Engineer: The target is Spindle assembly abnormal protein 6 homolog: MMGSSAVEKLFSRPLPVTAKFAEREERKQTVLITLEMHSITSPIHTKELVVRLTDETDLFFLYTLRLNEEDFQSLKVQQGLLVDFSAFPQRFVDLLELCLQEQHKESPK

The starting minibinder is: MKKSKLLLKIIIQAVQLAKHAKVSEKTISRFFKSALAALMQGDIEKAKESIREVIKELEKDPDNKEQVKSAEEFLKELD

In silico complex, binder last:
């Protein structure tokens, strides 16, 4: 009964995107994107952002990115990031919500 | 350049790499992490660098020619 874990869902929405393939072919598809924060509190408190990408037309497709605090710190040093791991997931969510909002504004026709 | 538009392009590129490219998962993850970081800072030059790095990996296998073209087009869109 030592060690605990929690999963907090930060974002889970379909994201309509248009992909160009070989410049002649545009394909509309919907990427399902899920962001979760995984927390383990014992014996050491650790956090990991998990990003999942799925495709409504290919039920077997799943891409998962895992970004823990150590990975982020290395990225922060390497690229000189000013954003901390505590703020990074919410900025990702904010931009995703903006993407959805802008698609509604561009479709009033 | 709008950050929201760049985010969509990064996501599409990651999906295309994962579905179609003959590259390691580590290569895809490194691209996605570094491109997202560049986006969050608004650093277009670092985003371009992330794309150039994935192109180098793609070019190691001739089966990736379509994915190279797609990534090169993404790079051009960032002028």

Analyst: Every structure and binding outcome here is computed, not measured.

Engineer: Glutamine 16, in the binder's first helix, only grazes target Ala19, Lys20 and Phe21. Does changing it to leucine reduce predicted affinity?

Analyst: No, it raises it, and this mutant becomes the reference. The binder shifts and Leu16 meets target Phe61. A hydrophobic side chain probably suits this aromatic neighborhood better than an amide.

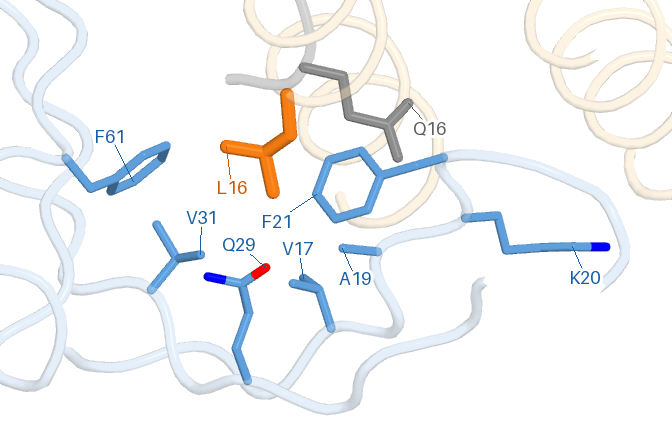
Glutamine 16 to leucine near target Phe21 and Phe61, with the old side chain gray, the new one orange and target residues blue. Only one of the repeated predictions is pictured each time, with dashes for its possible hydrogen bonds; the text counts only contacts that most of the models share.

Engineer: Binder Lys9 touches target Leu15, while binder Gln41 lies against target Leu81 and hydrogen-bonds to the Gln79 backbone. With lysine 9 to glutamate and glutamine 41 to histidine, should we expect improvement?

Analyst: No, expect a decline. Glu9 moves to target Val17, and His41 keeps Leu81 but loses the hydrogen bond. That loss may matter, though the replacements can't be separated.

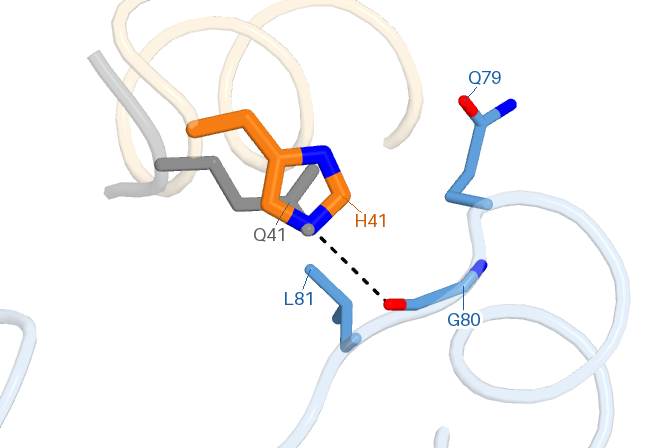
Glutamine 41 to histidine beside target Gln79, Gly80 and Leu81.

Engineer: In the binder's second helix, Ser34 makes a backbone hydrogen bond with target Gln79. What consequence does serine 34 to alanine have?

Analyst: Predicted binding becomes much weaker, with no reliable placement on the target. Alanine retains the backbone, so that contact doesn't explain the result.

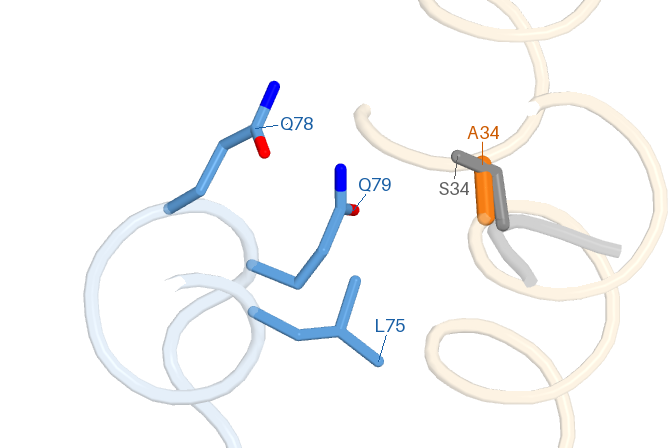
Serine 34 to alanine near target Leu75, Gln78 and Gln79.

Engineer: Binder Lys9 touches target Leu15, and binder Ala37 sits against target Leu75 and Gln79. Do lysine 9 to leucine and alanine 37 to proline reduce affinity?

Analyst: Yes, sharply in the prediction, and the binding position becomes uncertain. Proline lacks the backbone NH that a helix needs, making it a plausible but unproven culprit.

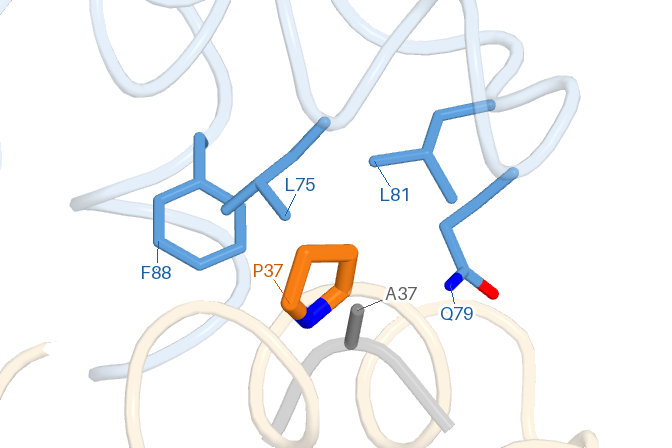
Alanine 37 to proline near target Leu75, Gln79 and Leu81.

Engineer: Binder Val15 contacts target Leu53 and Tyr63, and binder Lys19 also reaches Tyr63. Should valine 15 to isoleucine with lysine 19 to arginine improve the binder?

Analyst: No, expect a large decline. No dependable complex emerges. Both side chains grow, which might crowd this fit, but neither can be blamed individually.

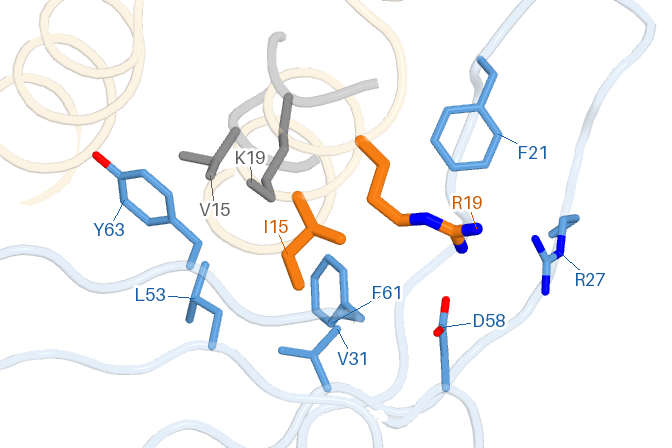
Valine 15 to isoleucine and lysine 19 to arginine, overlaid on the reference pose near target Leu53, Phe61 and Tyr63.

Engineer: Binder Leu17 and His20 both rest on target Phe21. What follows from leucine 17 to tryptophan and histidine 20 to glutamate?

Analyst: Modelled binding becomes much weaker. Trp17 leaves Phe21 and just brushes target Lys20, while Glu20 stays on the ring. Losing leucine's cover and putting a charge against an aromatic face could both contribute.

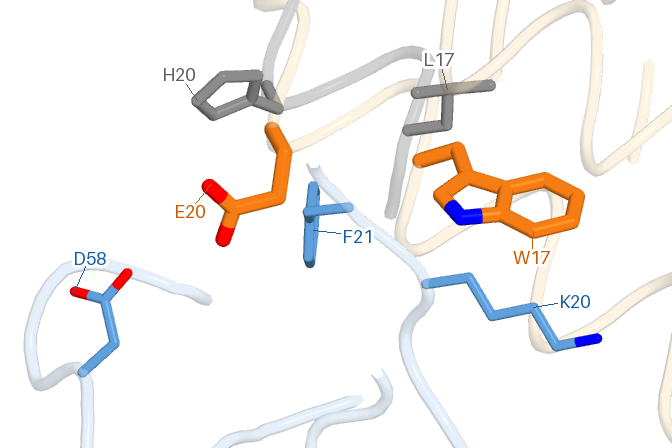
Leucine 17 to tryptophan and histidine 20 to glutamate near target Lys20, Phe21 and Asp58.

Engineer: Binder Ile28 leans on target Tyr63. Does isoleucine 28 to tyrosine reduce affinity?

Analyst: Yes, the predicted drop is large, and the binder finds no convincing position. This spot probably suits a compact hydrophobic group better than a long ring with a hydroxyl.

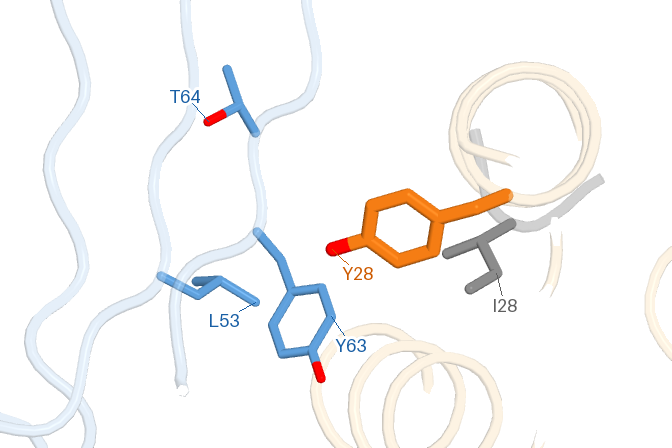
Isoleucine 28 to tyrosine near target Leu53, Tyr63 and Thr64.

Engineer: Binder Lys5 touches target Cys99, and binder Leu39 touches target Leu95. Binder Lys33 lies along target Leu65, Leu67 and Leu75, forming a salt bridge with Asp71. Should we expect improvement from lysine 5 to tryptophan, lysine 33 to proline and leucine 39 to glutamate?

Analyst: No, expect a steep decline, without a trustworthy pose. Added bulk, a helix-breaking proline and a charge facing leucine are all possible causes.

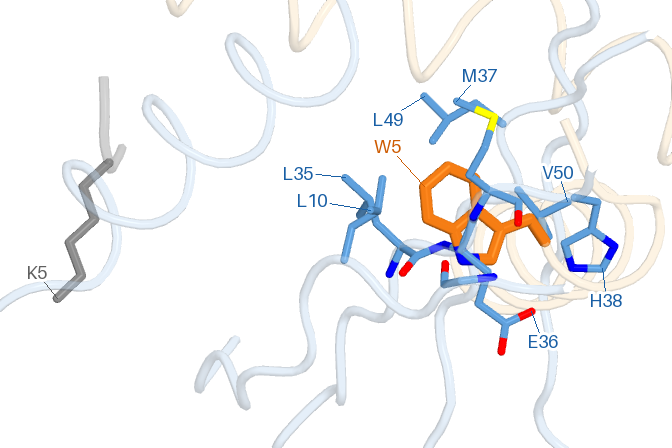
Lysine 5 to tryptophan, overlaid on the reference pose, with target Glu8, Leu10, Leu35 and His38 among the residues drawn.

Engineer: Binder Gln13 contacts target Val17 and Thr18, hydrogen-bonding to the latter's backbone. Binder Lys33 has that leucine patch and salt bridge. What do glutamine 13 to lysine and lysine 33 to serine do?

Analyst: Computed binding becomes much weaker. The binder shifts, Lys13 has no lasting contact, and Ser33 keeps only target Leu67. Serine lacks lysine's reach and charge, though the lost hydrogen bond to Thr18 may also count.

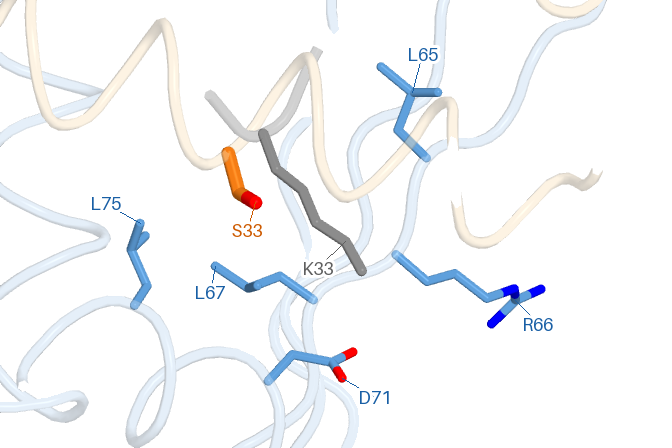
Lysine 33 to serine near target Leu65, Leu67, Asp71 and Leu75.

Engineer: Binder Leu17 meets target Phe21, and binder Leu36 meets target Phe92. Binder Phe32 nestles among target Val51, Leu53, Tyr63 and Leu65. Do leucine 17 to tyrosine, phenylalanine 32 to methionine and leucine 36 to alanine reduce affinity?

Analyst: Yes, greatly, as modelled, leaving no credible docking. Trading a ring for a flexible chain and trimming a leucine may underfill the hydrophobic center, but Tyr17 could contribute too.

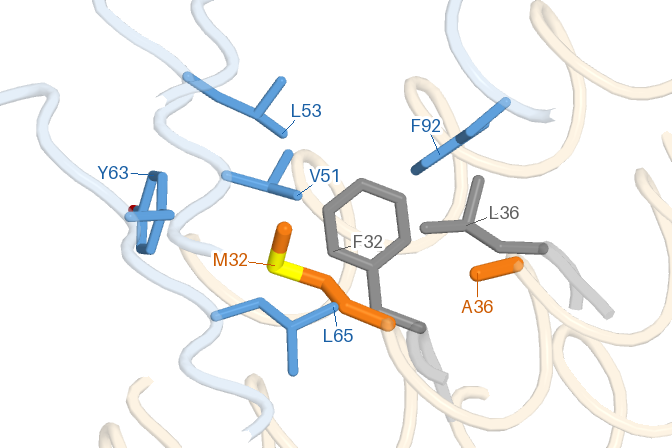
Phenylalanine 32 to methionine and leucine 36 to alanine near target Val51, Tyr63, Leu65 and Phe92.

Engineer: Binder Lys5 contacts target Cys99, and binder Leu36 contacts target Phe92. Should lysine 5 to alanine with leucine 36 to alanine improve things?

Analyst: No, expect a large decline. Ala5 hardly reaches Cys99, and Ala36 loses Phe92. Both mutants containing Ala36 fare badly, suggesting this position needs hydrophobic bulk, though neither isolates it.

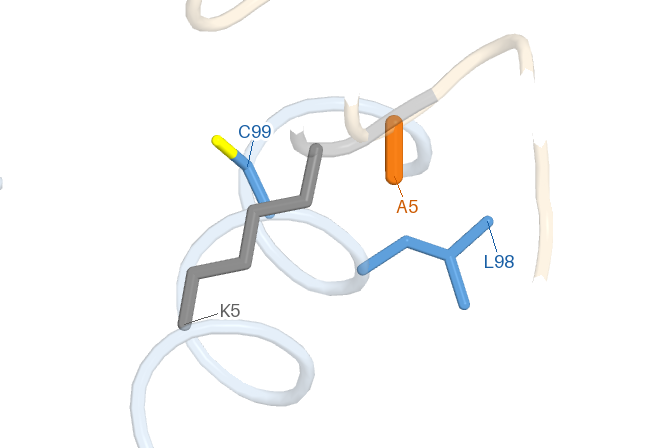
Lysine 5 to alanine near target Leu98 and Cys99.

Engineer: What consequence does alanine 37 to aspartate have, where the binder meets target Leu75 and Gln79?

Analyst: Predicted binding becomes much weaker, and the pose is unresolved. A carboxylate is likely costly to bury beside leucine. Together with the proline mutant, this suggests a need for something small, nonpolar and helix-friendly.

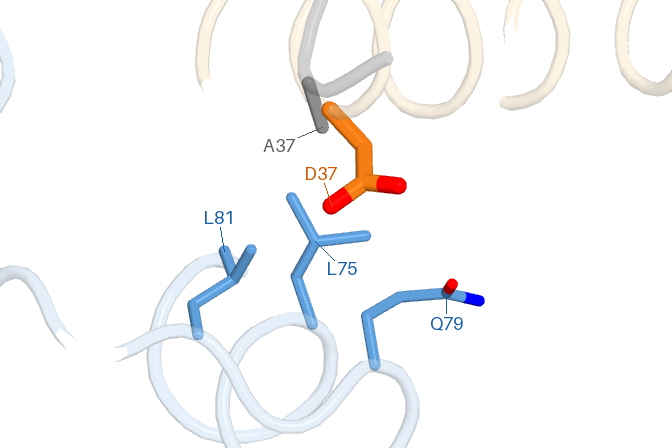
Alanine 37 to aspartate near target Leu75, Gln79 and Leu81.

Engineer: Binder Ile12 contacts target Val31, Ile33 and Leu53. Binder His20 rests on target Phe21, which binder Gln67 skims. Do isoleucine 12 to valine, histidine 20 to leucine and glutamine 67 to valine reduce affinity?

Analyst: Yes, they reduce predicted affinity. The binder shifts, Val12 moves to target Val17 and Ala19, Leu20 keeps Phe21, and Val67 makes no steady contact. These contacts don't single out a cause.

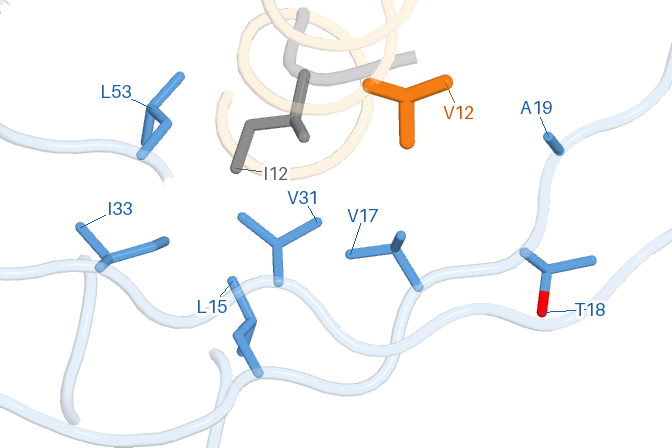
Isoleucine 12 to valine among target Val17, Ala19, Val31, Ile33 and Leu53.

Engineer: Binder Leu8 touches target Leu15, Leu96 and Cys99. Binder Lys19 lies against target Tyr63, to which binder Ser29 hydrogen-bonds. Should we expect improvement from leucine 8 to lysine, lysine 19 to glutamine and serine 29 to aspartate?

Analyst: Yes, improvement is expected, and this becomes the reference. The binder shifts, leaving Lys8 only glancing contacts. Gln19 hydrogen-bonds to target Gln29 and touches Phe61, while Asp29 keeps a hydrogen bond to Tyr63 and adds Leu65. Binder Leu7 also gains target Phe92. The new seating may help, but no replacement earns sole credit.

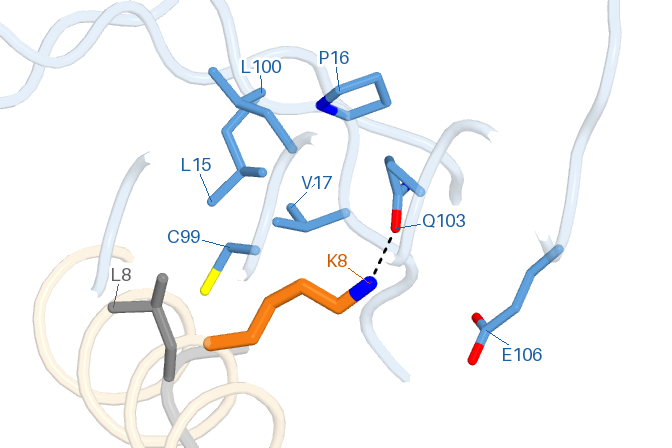
Leucine 8 to lysine near target Leu15, Pro16, Cys99 and Gln103.

Engineer: Binder Ile12 now touches target Val17, and binder Met40 lies against target Phe88, Arg91, Phe92 and Leu95. What do isoleucine 12 to glutamate and methionine 40 to isoleucine do?

Analyst: Predicted binding becomes stronger, so both carry into the new reference. Glu12 keeps Val17 and hydrogen-bonds to the target's Thr18 backbone, while Ile40 retains all but Leu95. Binder Lys8 also gains a hydrogen bond to the target's Pro16 backbone. Polar groups may suit this strand's exposed backbone, though Ile40 could share the credit.

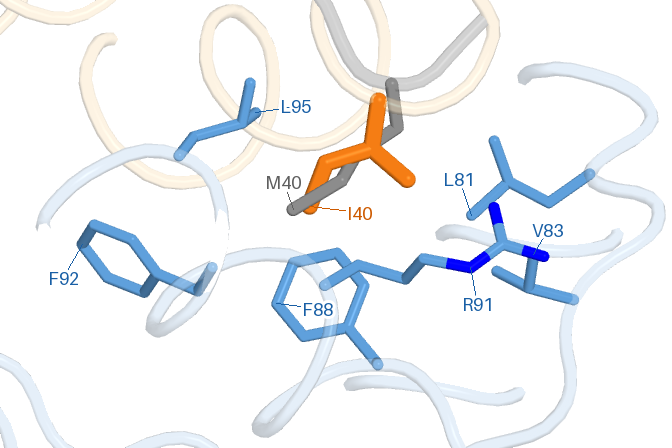
Methionine 40 to isoleucine near target Phe88, Arg91, Phe92 and Leu95.

Engineer: Binder Val15 contacts target Val31 and Phe61, and binder Glu25 brushes target Tyr63 and Thr64. Binder Gln41 touches target Leu81 and hydrogen-bonds to the Gly80 and Leu82 backbones. Do valine 15 to isoleucine, glutamate 25 to aspartate and glutamine 41 to asparagine reduce affinity?

Analyst: No, predicted affinity stays about level, and the reference stands. Ile15 keeps only Val31, Asp25 loses contact, and Asn41 keeps Leu81 without the hydrogen bonds. Those bonds seem dispensable here, and Ile15's earlier setback may reflect Arg19 or the different pose.

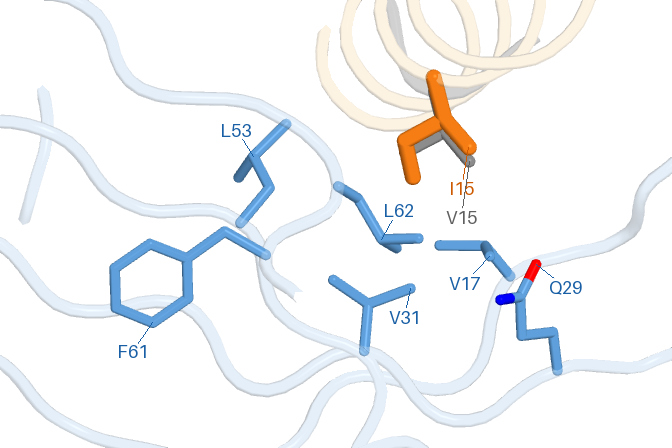
Valine 15 to isoleucine near target Val31, Leu53 and Phe61.

Engineer: Binder Asp29 hydrogen-bonds to target Tyr63 and touches Leu65. Should aspartate 29 to asparagine improve the binder?

Analyst: No, expect no meaningful change, so aspartate stays. Asn29 still hydrogen-bonds to Tyr63 and touches Leu65, suggesting the negative charge is unnecessary.

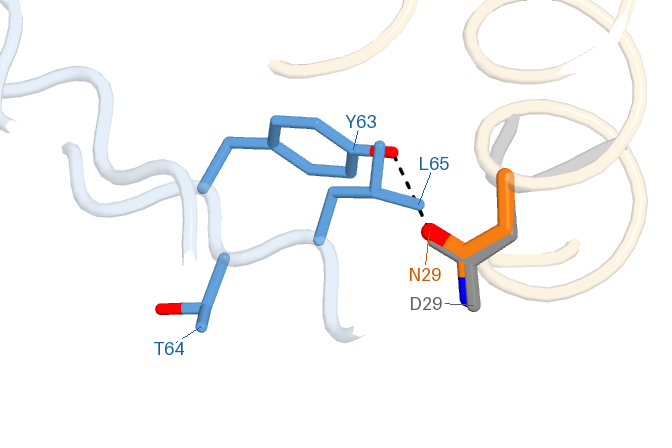
Aspartate 29 to asparagine beside target Tyr63, Thr64 and Leu65.

Engineer: Which design is best overall?

Analyst: The one combining Lys8, Glu12, Leu16, Gln19, Asp29 and Ile40. Its modelled interface is confident, and it is predicted to bind far better than the start: MKKSKLLKKIIEQAVLLAQHAKVSEKTIDRFFKSALAALIQGDIEKAKESIREVIKELEKDPDNKEQVKSAEEFLKELD

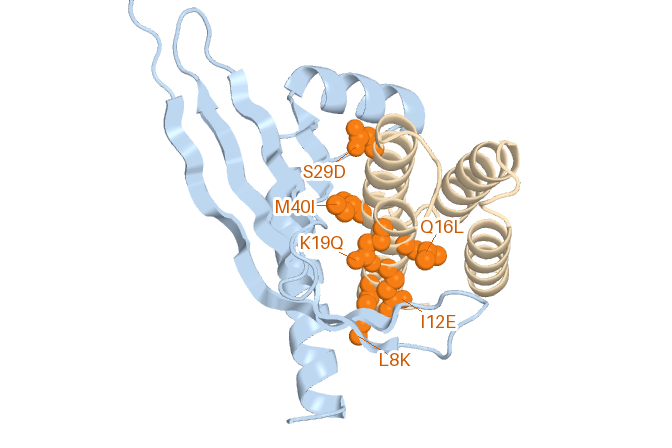
The final complex, with the target pale blue, the binder pale orange and side chains that differ from the start as orange spheres.

Engineer: What does this target want from a binder?

Analyst: The predictions favor two helices with a hydrophobic center. Binder Ile28 and Phe32 cover the target's strands around Tyr63, while binder Leu7, Leu36, Leu39 and Ile40 meet the helix bearing Phe92 and Leu95. Leucine is favored at binder position 16, finally beside target Phe21, and small alanine at 37, against target Leu75 and Leu81.

Around that center, they favor polar partners: binder Lys8 and Glu12 for the target's Pro16 and Thr18 backbones, binder Gln19 for target Gln29, and aspartate or asparagine at binder position 29 for target Tyr63.

They disfavor alanine in place of binder Ser34, tyrosine at 28 and aspartate at 37. Less certainly, since these come in combinations, they argue against proline in the second helix, large aromatics at 17, and shortening binder Lys33 or Leu36.